Tuning a nanobody against BolA-like protein 3

The target is an arthropod BolA-like protein 3: MLTIVLKNFVLLFQLWRNSYHVFRSVSQITTKPETRISDILRREFPKATEIVVNDISGGCGAMFEIHLKAEEFNGLNTVKQHMKVNDVLKNEIKDMHGIRIYTQPVVPSK

The starting binder is a nanobody: QVQLVESGGGLVQAGGSLRLSCAASGSSVSTSTVGWYRQAPGKQRELVAAIKPDGGTKYADSVKGRFTISRDNAKNTVYLQMNSLKPGDTAVYYCNLKDDTEYPLEIYWGQGTQVTVSS

Predicted complex (target, then binder):
Amino acid sequence: MLTIVLKNFVLLFQLWRNSYHVFRSVSQITTKPETRISDILRREFPKATEIVVNDISGGCGAMFEIHLKAEEFNGLNTVKQHMKVNDVLKNEIKDMHGIRIYTQPVVPSK
Amino acid sequence: QVQLVESGGGLVQAGGSLRLSCAASGSSVSTSTVGWYRQAPGKQRELVAAIKPDGGTKYADSVKGRFTISRDNAKNTVYLQMNSLKPGDTAVYYCNLKDDTEYPLEIYWGQGTQVTVSS
């Protein structure tokens, strides 16, 4: 009886604690938008050599500037580079008032 | 700073018409791709109509023949004329401006205007 009650209490505590840890990991939701955007860019551009994400709205999370240098841009014109970043971030951009995106290939186009 | 101000939303009966306006400041609608997007509750935001700098237009299939996007460069304003409105057109309508004519890429959103079509 007591062992079963303790196991159930530990399981409930563990589920509660796991929900808290998932919330902390997934509350990378409460993480600053710069970090979330940076993580998306690092994941989607694994050959990036420079990722800079700045909040240019004084910390309000409304306006951002991005600098992204990546091998994935090699051989692409600037419009195509911008399209790749826009497609990757479209769900984040729709919640902003504005964004500036600077892209650069690692090996310049001829 | 670039700002997009939507207006002209409201409540309208099915079969009615509305004209939405998107007034831009700090950027030019003549050199940008300007579009209207809409989002209904529980749905993803979808493109409704867009106008390119060269005057080319795009429309979602669900609005073709009923909605018309237009641009007044002198007023720096883009319009969406919505005719034959249906309850399924009920959504928040957002203006989007994308300027890719100069480095860097710049993208801006308006705050949105509510359109409600009652049956």

The site combines a helical face of the target, including T78, V79, H82, M83, N86 and I93, with a strand running from G98 to T103. The binder's CDR3 lies along that strand, pairing backbones through L105 and I107. Both chains are numbered sequentially, without an antibody scheme, and every substitution is in the binder. All structures and effects here come from computation, not experiment.

Round 1 makes L105M and E106W in the starting design, our current lead. L105 rests against target H82 and I101, and E106 forms a salt bridge with target R100. Which direction does binding move?

Prediction: Sharply downward. No reliable pose emerges. Tryptophan cannot supply the charge pairing, and methionine may fit less snugly, but either could be responsible.

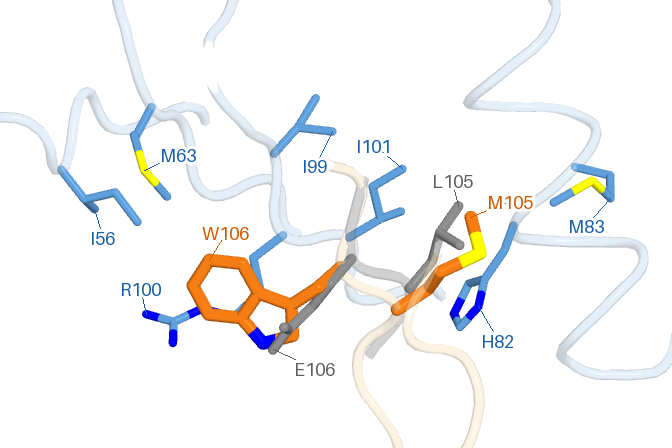
L105M and E106W near target H82, R100 and I101, with old side chains gray, new ones orange and target residues blue. Dashes in these pictures mark polar contacts in a single prediction; the text follows the consensus of the predictions, so the two can differ.

Round 2 combines K98F, P104M and I107L. K98 grazes target N86, P104 lies against target R100 and Y102, and I107 against target I93 and I99. Is affinity expected to increase?

Prediction: No; a decrease is expected. F98 reaches target M83 and M104 keeps proline's partners, but L107 stops packing on target I99, and binder W109 loses its packing on target K94. That end of the interface may have loosened.

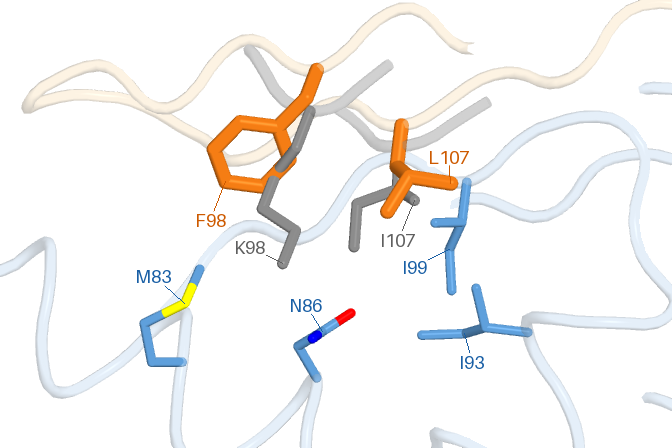
I107L and K98F beside target M83, N86, I93 and I99.

Round 3 tries V29I, in CDR1, and E102H, in CDR3. Neither original residue touches the target steadily. True or false: this pair would boost affinity.

Prediction: True, affinity goes up, and both are carried forward. I29 remains out of contact, and H102 only brushes target T78 and H82. Binder T101 now meets target V79, while binder D100 hydrogen bonds to target H82 through backbone instead. The benefit may be indirect, through loop shape, and cannot be assigned to either substitution.

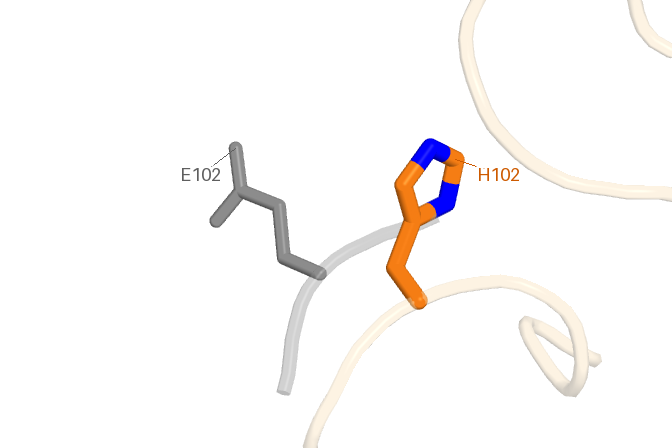
E102H, with no target residue close enough to be drawn.

Round 4 pairs H102E with I107L. H102 skims target T78 and H82, and I107 contacts target I93 and I99. Is this variant a stronger or weaker binder than the current lead?

Prediction: Much weaker, with no dependable pose. It undoes part of the previous change and repeats a leucine that may fit poorly. However, E102 and L107 coexist in a bound model in round 2, so the size of the drop is unexplained.

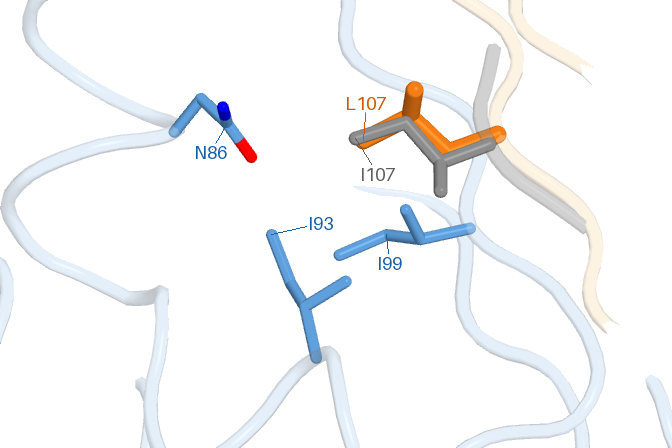
I107L next to target N86, I93 and I99.

Round 5 makes P104A and L105F. P104 touches target R100 and Y102, and L105 touches target H82 and I101. Which way does binding move?

Prediction: Downward. F105 adds contact with target N86, but A104 no longer reaches target R100, and binder Y103 loses its hydrogen bond to the backbone of target T103. Losing proline's rigid ring may outweigh anything phenylalanine offers.

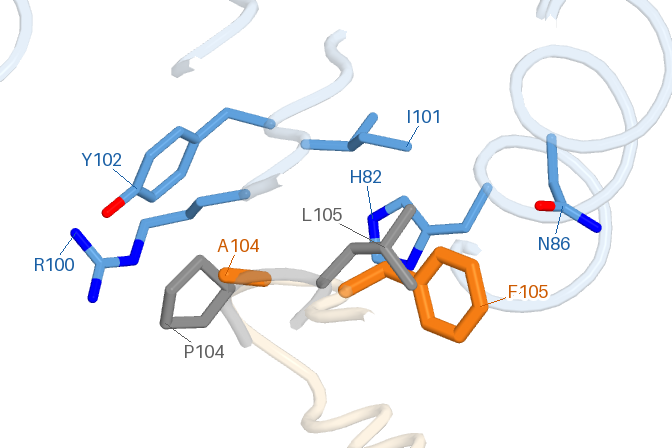
L105F and P104A near target H82, N86, R100 and Y102, with the old binder laid onto the new pose.

Round 6 introduces L105N and E106L, replacing the leucine against target H82 and I101 and the glutamate paired with target R100. Should we expect higher affinity?

Prediction: No; a large decrease is expected, and the binder finds no convincing placement. A small polar group now occupies a packing position, and a hydrocarbon replaces arginine's partner. Both are plausible mismatches.

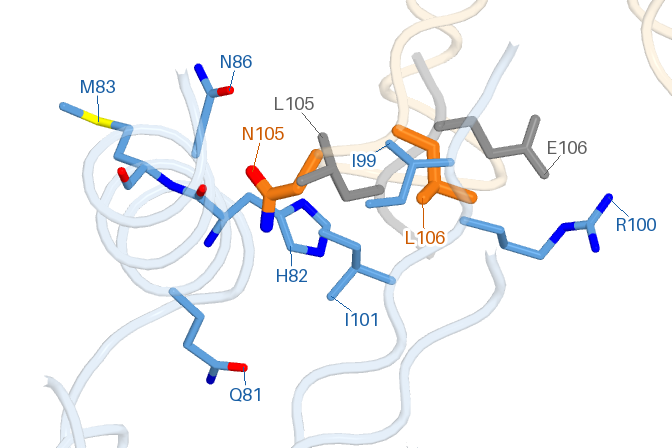
L105N and E106L near target H82, R100 and I101, with the variant laid onto the earlier pose.

Round 7 makes Y108N alone. The tyrosine covers target M63 and G98. True or false: asparagine would boost affinity.

Prediction: False; affinity falls steeply, leaving no trustworthy pose. This isolates position 108 as important. Glycine leaves an exposed patch of strand that a broad ring can cover, and asparagine is probably too small to do so.

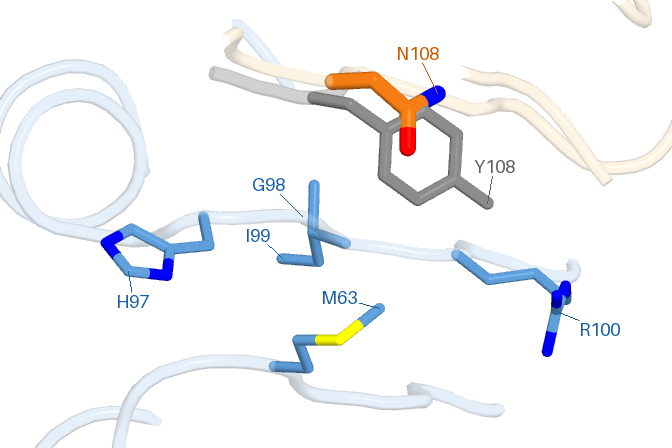
Y108N beside target M63 and G98.

Round 8 combines Y103N, I107M and Y108E. Y103 contacts target T78, Y102 and T103, I107 contacts target I93 and I99, and Y108 covers target M63 and G98. Is the variant stronger or weaker?

Prediction: Far weaker, without a settled pose. Given round 7, losing the ring at 108 could be enough, so we learn little about the other substitutions.

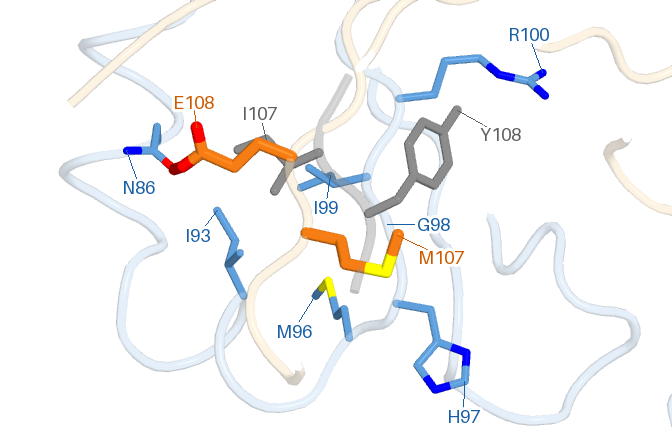
I107M and Y108E near target I93, G98 and I99.

Round 9 tries K98L and T101G. K98 lightly touches target N86, and T101 leans on target V79. Where does binding go?

Prediction: Steeply downward. L98 packs against target M83 and N86, but G101 makes no lasting contact and the binder shifts. Its framework picks up contacts with target N86 and N91, while hydrogen bonds to target H82, K94 and T103 disappear. Glycine may loosen the loop, or leucine may pull it out of place.

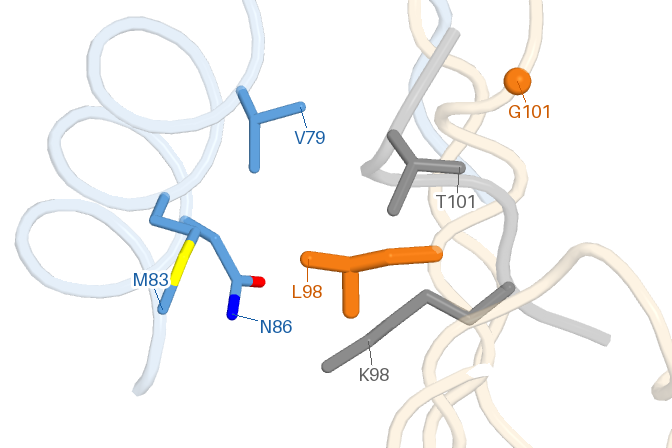
K98L and T101G near target V79, M83 and N86.

Round 10 pairs Y103N with L105N. Y103 lies against target T78, Y102 and T103, and L105 against target H82 and I101. Is an increase in affinity expected?

Prediction: No; a large decrease is expected, with no credible pose. Both side chains shrink, probably leaving this stretch poorly filled. Each has appeared only in combinations, so the blame stays shared.

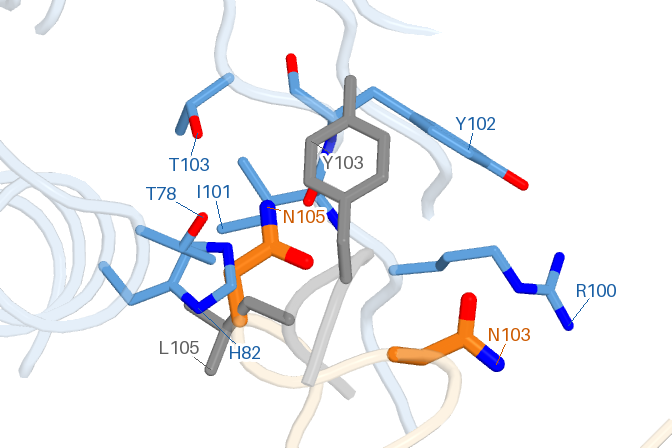
L105N and Y103N near target T78, H82, I101 and T103, with the variant laid onto the earlier pose.

Round 11 makes Y103Q alone. Besides packing on target T78, Y102 and T103, the tyrosine hydrogen bonds to the backbone of T103. True or false: glutamine would boost affinity.

Prediction: True, affinity rises, and Q103 joins the lead. It keeps that backbone bond and adds hydrogen bonds to target H82 and T103, while binder P104 gains target I101. Glutamine is one carbon longer than asparagine, which may let it bridge helix and strand. The gain comes despite losing the salt bridge from binder E106 to target R100.

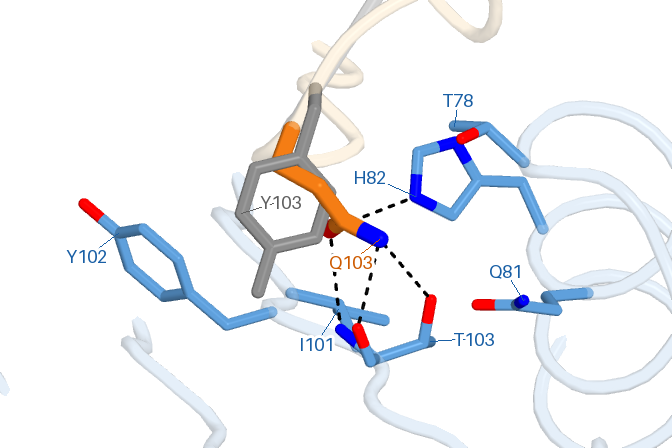
Y103Q among target T78, H82, Y102 and T103.

Round 12 combines T101I, I107V and Y108F. T101 touches target V79, I107 touches target I93 and I99, and Y108 touches target M63 and G98. Is this binder stronger or weaker than the current lead?

Prediction: Weaker. I101 of the binder only skims the helix, V107 loses target I93, and F108 keeps target G98 but loses M63. The salt bridge returns, yet apparently cannot offset the thinner packing.

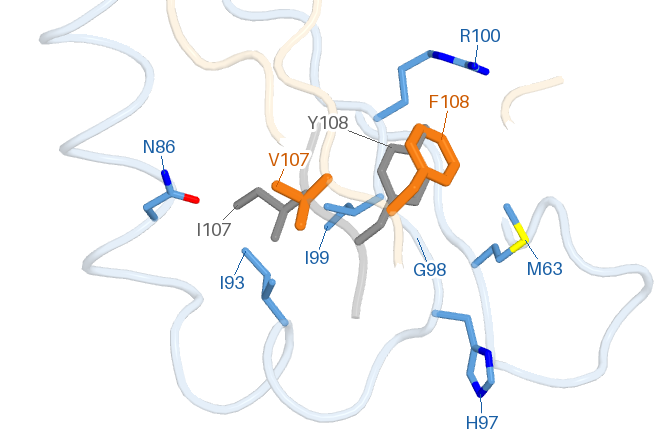
Y108F and I107V near target M63, I93, G98 and I99.

Round 13 makes D100P and L105I. D100 has a backbone hydrogen bond with target H82, and L105 packs there and pairs with target I101. Which direction does binding take?

Prediction: Far downward, with no reliable pose. Proline restricts the backbone and removes its NH, while isoleucine branches close to the backbone. Either might distort the loop.

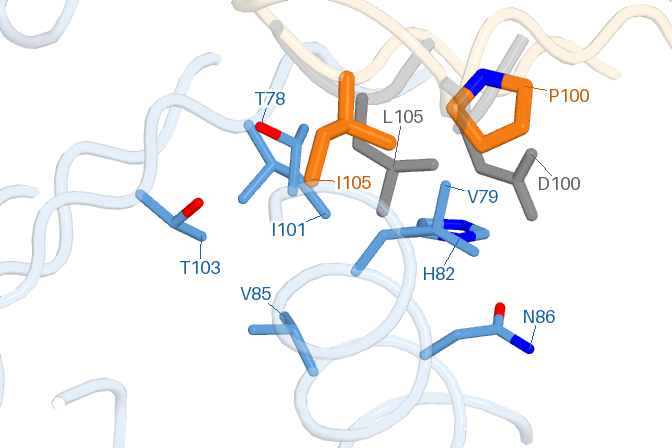
L105I and D100P near target V79, H82 and I101.

Round 14 tries P104E alone. The proline sits against target R100, I101 and Y102. Is this expected to raise affinity?

Prediction: No; a decrease is expected. E104 hydrogen bonds to target Y102 but gives up packing on R100 and I101, and forms no salt bridge with that arginine. Proline's shape and stiffness seem worth more than the new polar contact.

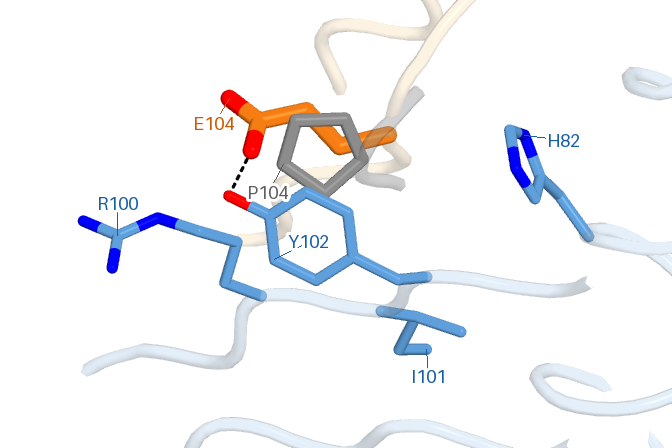
P104E beside target R100, I101 and Y102.

Round 15 combines K98M, L105F and I107Q. K98 grazes target N86, L105 contacts target H82 and I101, and I107 contacts target I93 and I99. True or false: these would boost affinity.

Prediction: True, affinity goes up, and all three are kept. F105 spreads across target H82, M83, N86 and I101. Q107 hydrogen bonds to target N86 while retaining I93 and the backbone pairing with I99. M98 makes no steady contact. Fuller coverage of the helix is a likely reason, though no substitution is isolated. In round 5, F105 comes without these partners, Q103 or the proline at 104.

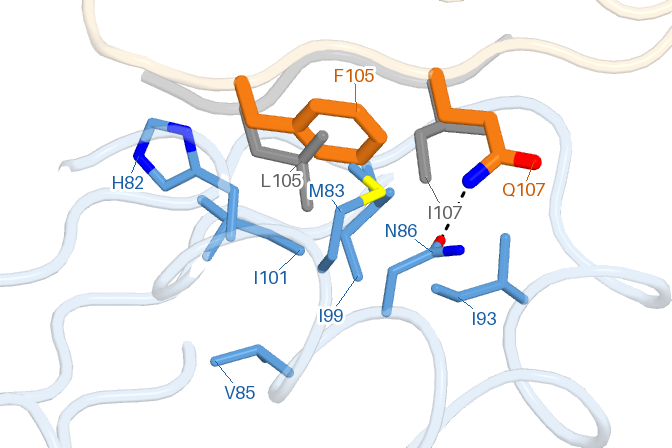
L105F and I107Q near target H82, M83, N86 and I93.

Round 16 makes D100E, F105M and Y108G. D100 touches target V79 and hydrogen bonds to H82, F105 spans target H82, M83, N86 and I101, and Y108 covers target M63 and G98. Is the variant stronger or weaker?

Prediction: Much weaker, with no convincing pose. Two aromatic surfaces vanish together, and round 7 suggests that the one at 108 could suffice.

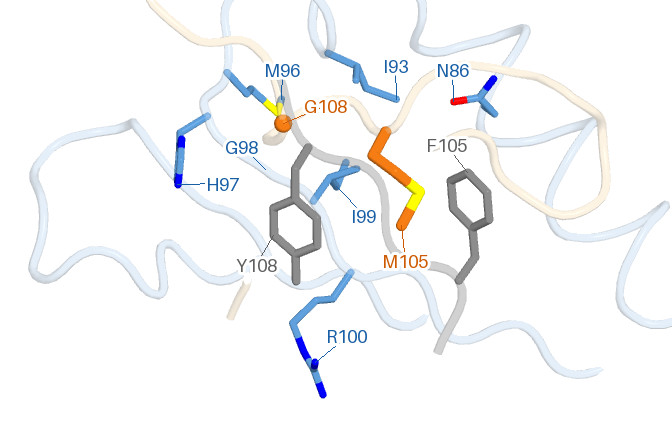
F105M and Y108G near target N86, I93 and G98, with the variant laid onto the earlier pose.

Round 17 pairs D100E with P104I. D100 contacts target V79 and H82, and P104 contacts target R100, I101 and Y102. Which way does binding move?

Prediction: Downward. E100 preserves aspartate's contacts, but I104 loses target I101, and binder Q103 loses packing and its bond to the backbone of target T103. As in round 14, proline seems to matter, here perhaps by positioning its neighbor.

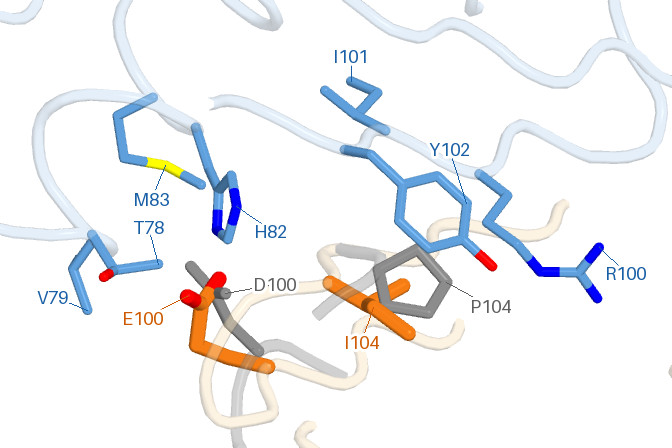
D100E and P104I near target V79, H82, R100 and Y102.

Round 18 tries D100Q and F105I. D100 hydrogen bonds to target H82 and touches V79, while F105 covers target H82, M83, N86 and I101. Is greater affinity expected?

Prediction: No; a large decrease is expected. Q100 loses the hydrogen bond and hardly reaches the helix. I105 keeps the backbone pairing and touches target T78 and H82, but no longer packs on M83, N86 or I101. Both losses probably contribute.

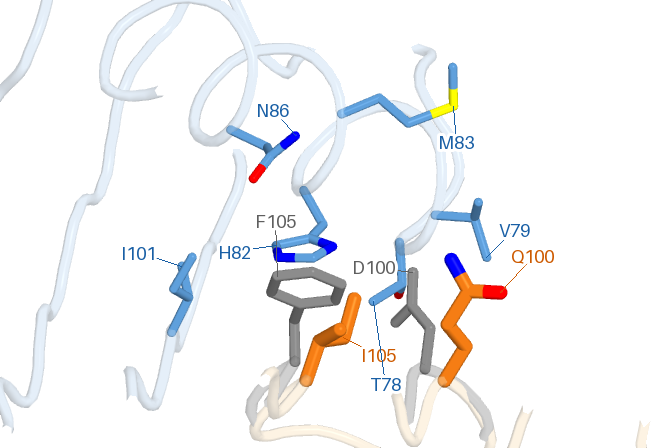
F105I and D100Q near target V79, H82, M83 and N86.

The best design overall comes from round 15 and carries V29I, K98M, E102H, Y103Q, L105F and I107Q. Its modelled interface is confident, and it is predicted to bind far better than the start.

Its sequence is: QVQLVESGGGLVQAGGSLRLSCAASGSSISTSTVGWYRQAPGKQRELVAAIKPDGGTKYADSVKGRFTISRDNAKNTVYLQMNSLKPGDTAVYYCNLMDDTHQPFEQYWGQGTQVTVSS

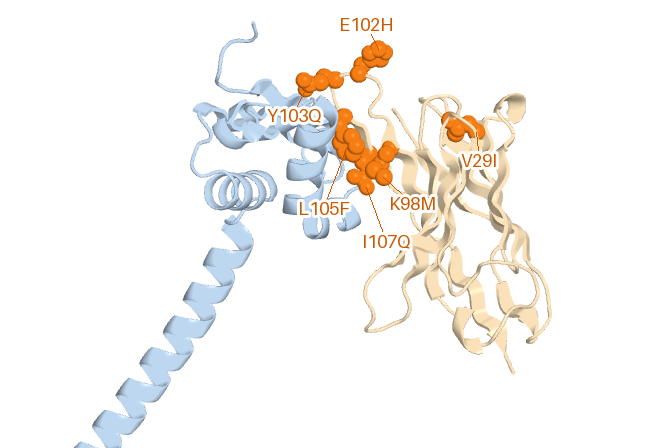
The final complex, with the target pale blue, the binder pale orange and side chains that differ from the start as orange spheres.

The predictions favor a CDR3 that pairs with the target's strand through binder positions 105 and 107 while its side chains reach the helix, with binder W109 anchored by target I93, K94 and H97. The clearest preferences are glutamine at 103 to hydrogen bond with target H82, proline at 104 against the strand, and tyrosine at 108 over target M63 and G98. Phenylalanine at 105 and glutamine at 107 are favored together, alongside M98, giving broad packing and a polar partner for target N86. Aspartate at 100 and glutamate at 106 appear to suit target H82 and R100, although the salt bridge is not essential to every gain.

The predictions argue against replacing P104 or removing the ring at 108. With less certainty, because they occur only in combinations, they also disfavor asparagine at 103 or 105, methionine or isoleucine at 105, bulky hydrophobic residues at 106, and glycine at 101.